# Reshaping a nanobody against an NAD(P)-dependent oxidoreductase

The target, an oxidoreductase from Alphaproteobacteria: MLNIDGGRINDPIAIDPGELAEACAKRGQLVVQFGRPDAYTPAKLSLLNEACRLAPDSLQVRFYGHYQGAFDATMLRHLPEVRDLGVDCLTKILQEEEVGKLPHLKRLIFGVFEFDQPDFLQTIELHKLGSGPIDVRGAI

The starting nanobody: QVQLQESGGGLVQAGGSLRLSCAASGNIDDAYIVGWYRQAPGKEREFVAGIAADLTKYADSVKGRFTISRDNAKNTVYLQMNSLKPEDTAVYYCAAYDQRYPETYWGQGTQVTVSS

The two are predicted to dock like this:
Amino acid sequence: MLNIDGGRINDPIAIDPGELAEACAKRGQLVVQFGRPDAYTPAKLSLLNEACRLAPDSLQVRFYGHYQGAFDATMLRHLPEVRDLGVDCLTKILQEEEVGKLPHLKRLIFGVFEFDQPDFLQTIELHKLGSGPIDVRGAI
Amino acid sequence: QVQLQESGGGLVQAGGSLRLSCAASGNIDDAYIVGWYRQAPGKEREFVAGIAADLTKYADSVKGRFTISRDNAKNTVYLQMNSLKPEDTAVYYCAAYDQRYPETYWGQGTQVTVSS
């Protein structure tokens, strides 16, 4: 059973790719988001990756928060099918070049938290991607 | 949705202190980033202080004089302003950013006037 709040699923305990993809089709867009490193594992992300493949135009995956820690972007290696990614509102990111290696990424919201910029979040629209990694320069 | 209300502004002599409050209508927890901003007449709005979970940051012009703090039980963020200077005169706004729903909510502002 999915716990959807305002079109967002926060730190889901379990992921059923078919159920999630069906929910995406029904709503038109959903976000699965994680605020802590202990909310996900490689296995959970692999299941989420399958949902991204099944719902290529209607599912965002988002990583935010990670207070007192860092987002380890090598975890994105388990999400090669992701098309809409948020890596935002973070205090620290490790191996951020991994974002640029995602082969199907179309949309990226990317930003390290900046107290002194009221509009610190930047949306990068990547409407056409070639066969190679995307360039995320300047987003940080 | 969160509504924010600033309070605690007023007139104070240079060297004095004020404590601003930003009270929220909903639960503010670690998913919220809260900041204080100020705008003097004829100037652009500028950052003053911010808090996210246990991280704080201050503008250089207020470091050592201002302290931001959060009381989760009261859903309130405070700005303690000490050693006030006439150049601190401005309308002070609080803003809260809900990281779960990437939107910013602004208060209506409270006037701080520091007389020399």

The site has a polar side, where target Asp5, Arg8, Gln33 and Arg62 hydrogen-bond with the binder's CDR3 loop, and a hydrophobic side around target Cys89, Phe113, Phe115 and Phe120. Numbering is sequential along each chain, not by an antibody scheme.

All structures and binding effects here are computed, not measured. Each round substitutes binder residues in the template, the best design so far.

## Round 1

Changing isoleucine 51 to phenylalanine and proline 102 to arginine raises predicted affinity. In CDR3, Pro102 only grazes the target, whereas arginine forms a salt bridge with target Asp88 and lies against Arg62, Ile109 and Leu121. These gains probably outweigh repulsion from nearby target Arg8 and Arg62. Position 51 stays peripheral, but the pose shifts and either change could contribute. Both enter the template.

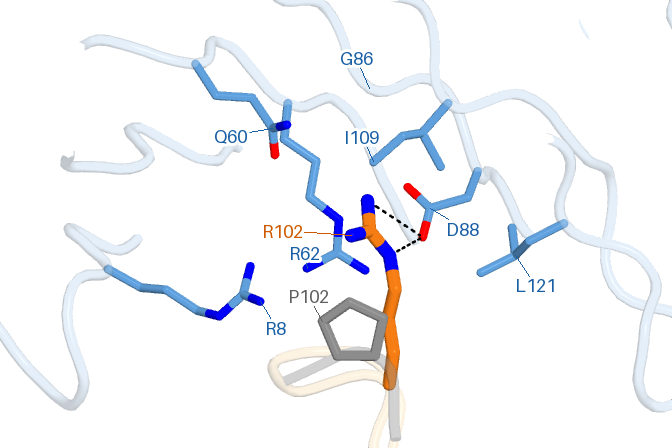
Proline 102 to arginine, with the old side chain gray, the new one orange, and target residues including Arg62 and Asp88 blue. Throughout, dashed lines are the polar contacts of just the one model drawn; the text counts only contacts that most of the models share.

## Round 2

Aspartate 54 to glycine with tyrosine 101 to phenylalanine leaves predicted affinity about the same. In CDR2, glycine loses contact with target Gln68, but the backbone of binder Ala53 hydrogen-bonds to it instead. In CDR3, phenylalanine trades a hydrogen bond to target Asp5 for packing and still rests on Arg8. These exchanges appear to balance, and the template stands.

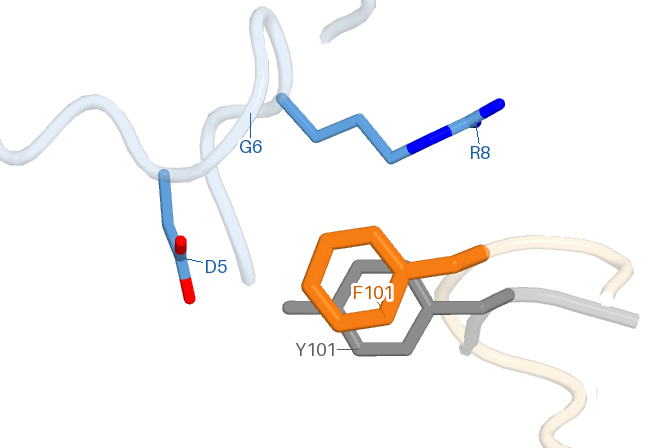
Tyrosine 101 to phenylalanine beside target Asp5 and Arg8.

## Round 3

Aspartate 54 to glycine with arginine 102 to proline is predicted to impair binding. Proline still touches target Arg62 but cannot pair with Asp88. Since Gly54 seems tolerated in round 2, losing arginine is the likelier cause. Neither substitution is kept.

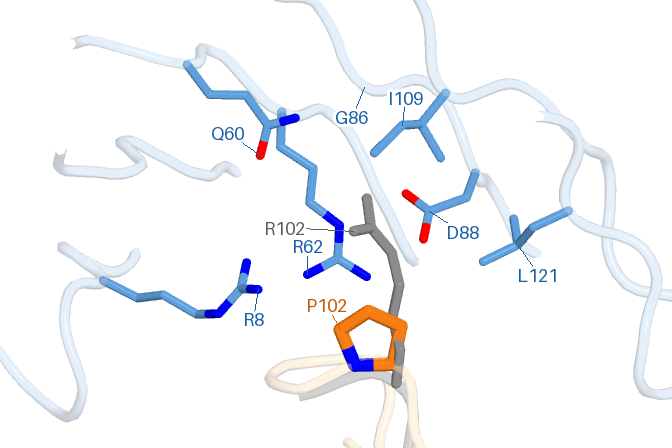
Arginine 102 to proline near target Arg62, Asp88 and Ile109.

## Round 4

With tyrosine 97 to phenylalanine and tyrosine 101 to phenylalanine, the modelled interaction is essentially unchanged. Both CDR3 rings stay engaged: Phe97 keeps target Phe113 and exchanges Phe120 for Pro118, while Phe101 lies against target Asp5 and Arg8. The hydroxyls therefore look dispensable here. The template retains its tyrosines.

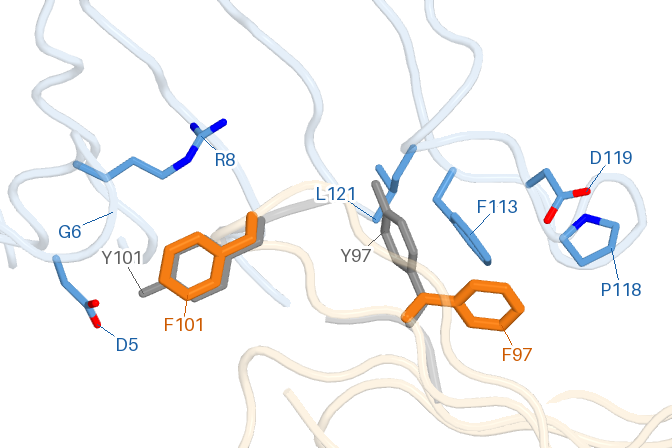
Tyrosines 97 and 101 to phenylalanine, with target Asp5, Arg8, Phe113 and Pro118.

## Round 5

The variant with aspartate 54 to leucine and arginine 100 to serine is expected to be a weaker binder. In the template, Asp54 touches target Gln68, while Arg100 of CDR3 rests on target Tyr64 and hydrogen-bonds through its backbone to Arg8, Gln33 and Arg62. The variant cannot be placed reliably, so its contacts offer no explanation. It is set aside.

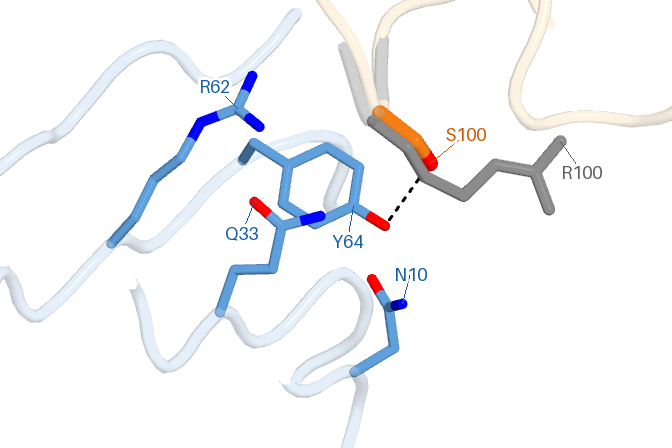
Arginine 100 to serine, with target Gln33, Arg62 and Tyr64.

## Round 6

Aspartate 30 to glycine with arginine 100 to glutamine lowers predicted affinity. In CDR1, glycine gives up most of the contact with target Tyr67. Gln100 preserves packing against target Tyr64, but its backbone loses the hydrogen bond to target Gln33. Either loss could matter, and the template stays.

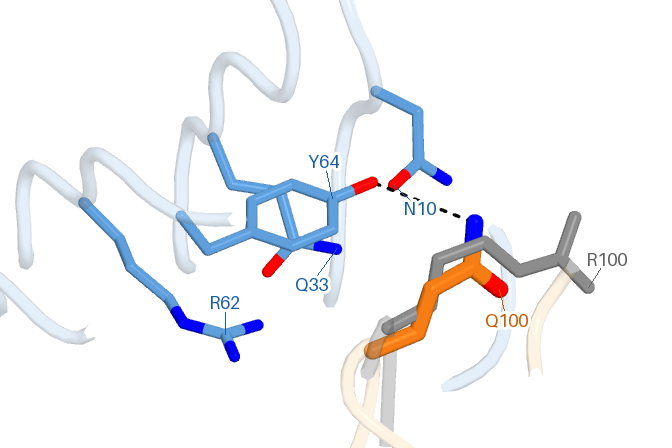
Arginine 100 to glutamine near target Gln33, Arg62 and Tyr64.

## Round 7

Aspartate 30 to glutamine with glycine 50 to serine is expected to help. Glutamine maintains contact with target Tyr67, and serine gives CDR2 a small side chain that reaches target Phe120. The pose shifts, bringing binder Tyr37 against target Phe120 and binder Ala52 against target Phe113, while contacts with target Leu90 disappear. The benefit may come from this broader repacking. Both substitutions are carried forward.

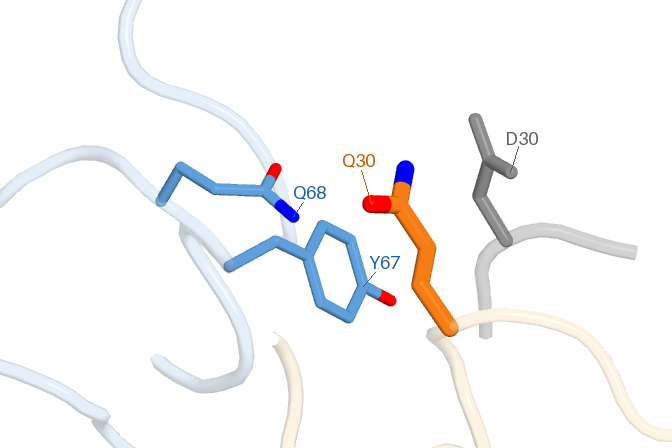
Aspartate 30 to glutamine beside target Tyr67 and Gln68.

## Round 8

Leucine 55 to phenylalanine with lysine 57 to arginine makes little difference to predicted binding. In CDR2, the bulkier Phe55 keeps target Thr91 but loses Phe113. Arg57 acts much like lysine, hydrogen-bonding to the target backbone and lying against Phe113 and Pro118. Neither is adopted.

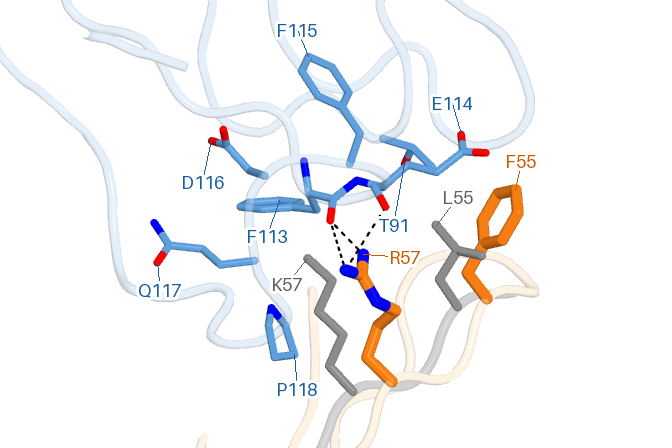
Leucine 55 to phenylalanine and lysine 57 to arginine, with target Thr91, Phe113 and Pro118.

## Round 9

With glycine 35 to methionine and leucine 55 to isoleucine, the modelled interaction gets stronger. Methionine extends from CDR1 to target Leu121, plausibly filling hydrophobic space that glycine leaves empty. Isoleucine keeps target Phe113 and trades Thr91 for Glu114. CDR3 also gains packing against target Ile109 and Ile124, although some contacts with Phe120 go. Both substitutions join the template.

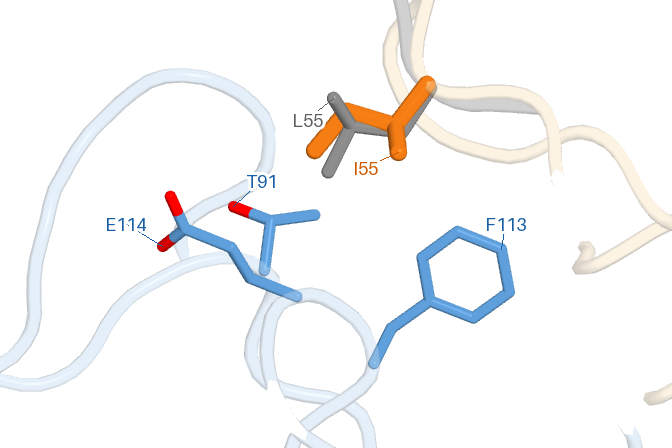
Leucine 55 to isoleucine beside target Thr91, Phe113 and Glu114.

## Round 10

Serine 50 to tyrosine with tyrosine 97 to leucine is expected to hurt. Tyr97 nestles among target Cys89, Phe120, Leu121 and Ile124, whereas the smaller leucine makes only glancing contacts. Tyr50, despite its size, loses most of serine's contact with target Phe113. Both changes may loosen the fit, and both are dropped.

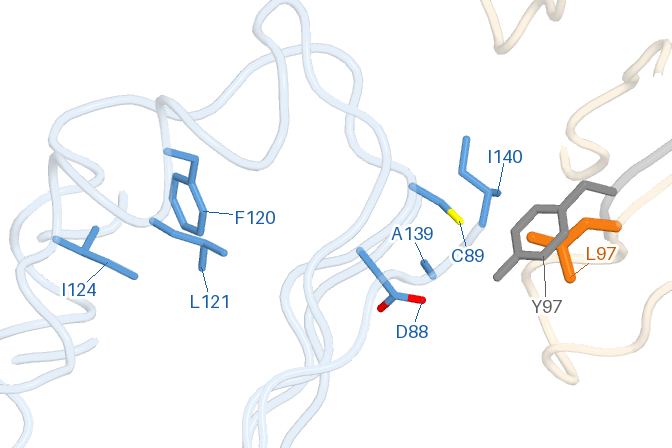
Tyrosine 97 to leucine among target Cys89, Phe120, Leu121 and Ile124.

## Round 11

On reverting methionine 35 to glycine and arginine 102 to proline, predicted affinity falls sharply. Glycine abandons target Leu121, and proline forfeits the salt bridge to target Asp88 and a hydrogen bond to Gln60. Neighboring binder Arg100 also loses its backbone bond to target Arg62, suggesting that the disturbance spreads along CDR3. The template is retained.

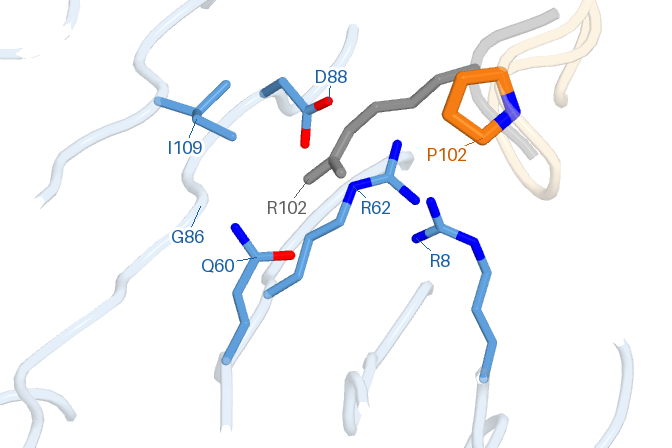
Arginine 102 to proline, with target Gln60, Arg62 and Asp88.

## Round 12

Alanine 31 to proline with tyrosine 97 to leucine is predicted to impair binding severely. Of tyrosine's packing partners, leucine retains only target Cys89. Position 31 hardly meets the target, but proline's rigid backbone may distort CDR1, where binder Gln30, Ile33 and Met35 all lose contacts. The pair is discarded.

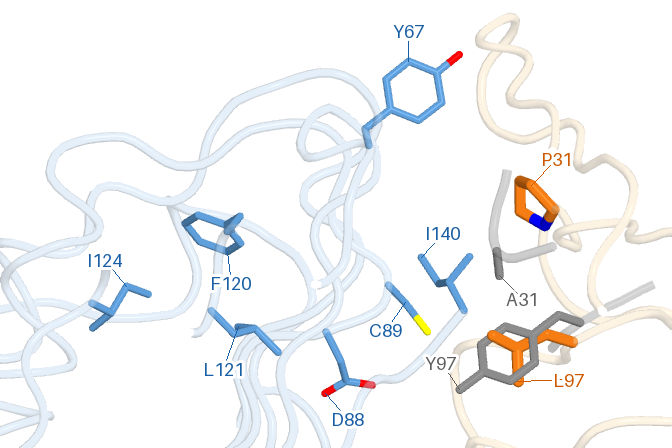
Alanine 31 to proline and tyrosine 97 to leucine, with target Tyr67, Cys89 and Phe120.

## Round 13

With glutamine 30 to glutamate and tyrosine 101 to isoleucine, the modelled interaction gets weaker. Glutamate still rests on target Tyr67, but isoleucine loses the hydrogen bond to target Asp5 and only brushes Arg8. Because phenylalanine appears tolerated at 101, the missing ring is a likelier cause than the missing hydroxyl, though glutamate's charge may contribute. The template stands.

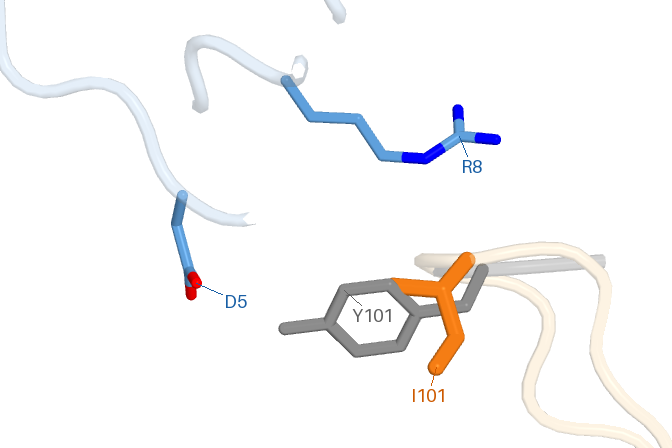
Tyrosine 101 to isoleucine beside target Asp5 and Arg8.

## Round 14

Alanine 31 to proline with tyrosine 97 to asparagine is expected to give a much weaker binder. Small, polar asparagine seems poorly suited to tyrosine's hydrophobic surroundings and scarcely reaches target Cys89. The pose shifts, and binder Ile33 and Met35 again lose packing. Proline may share responsibility, and neither change is kept.

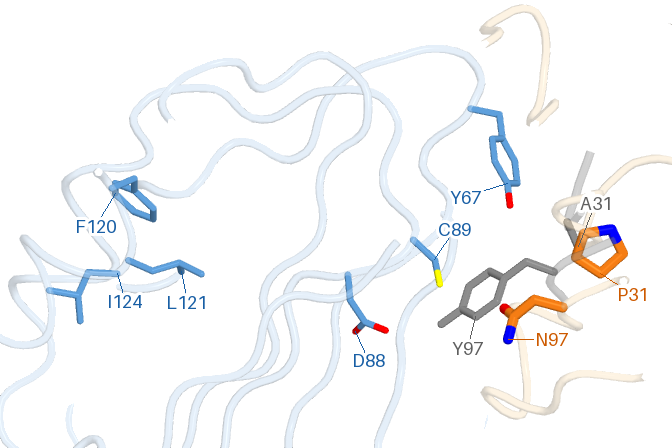
Alanine 31 to proline and tyrosine 97 to asparagine, with target Tyr67, Cys89 and Leu121.

## Round 15

With isoleucine 33 to threonine and aspartate 54 to glycine, predicted affinity rises. In CDR1, the smaller threonine leaves target Phe113 and Phe120 for Ile140, while Gly54 gives up a hydrogen bond to target Gln68. The pose shifts: binder Tyr97 also reaches Ile140, binder Ala53 meets Phe113, and binder Gln99 hydrogen-bonds to target Tyr67. Earlier Gly54 variants bring no gain, which hints at threonine or the combination. Both are kept.

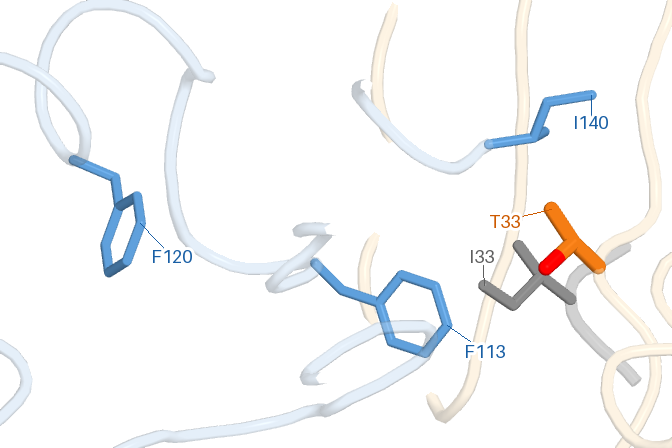
Isoleucine 33 to threonine, with target Phe113, Phe120 and Ile140.

## Round 16

Tyrosine 97 to leucine with threonine 104 to serine greatly lowers predicted affinity. Leucine only skims target Cys89 and Ile140, and the hydrogen bond from binder Gln99 to target Tyr67 disappears. Position 104 in CDR3 makes no lasting contact either way, so losing the ring is the probable cause. The template is unchanged.

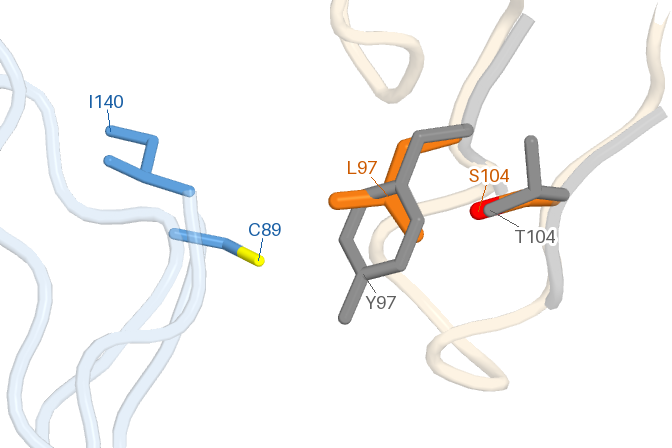
Tyrosine 97 to leucine and threonine 104 to serine, with target Cys89 and Ile140.

## The final design

The best design combines the substitutions of rounds 1, 7, 9 and 15, and is expected to be a much stronger binder than the starting nanobody. Its interface is modelled with confidence.

Its sequence: QVQLQESGGGLVQAGGSLRLSCAASGNIDQAYTVMWYRQAPGKEREFVASFAAGITKYADSVKGRFTISRDNAKNTVYLQMNSLKPEDTAVYYCAAYDQRYRETYWGQGTQVTVSS

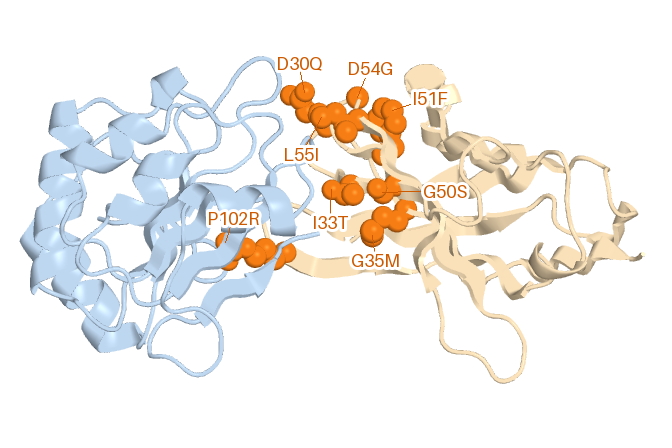
The final complex, with the target pale blue, the binder pale orange, and side chains that differ from the start as orange spheres.

## What this target wants

The predictions favor an interface carried by CDR3. Binder positions 97 and 101 prefer aromatic rings, the first against target Cys89 and its hydrophobic neighbors, the second beside target Asp5 and Arg8. Arginine at 102 pairs with target Asp88 despite nearby positive charges, while the backbones of binder Gln99 and Arg100 hydrogen-bond to the polar side.

Around this core, the predictions favor binder Gln30 against target Tyr67, binder Thr33 and Met35 against target Ile140, and binder Ile55 and Lys57 against target Phe113. Substitutions come in pairs throughout, so individual preferences remain inferences.

The models disfavor variants with leucine or asparagine at 97, isoleucine at 101, shorter side chains at 100, or proline at 31 or 102. Those with added aromatic bulk at 50 or 55 show no predicted benefit.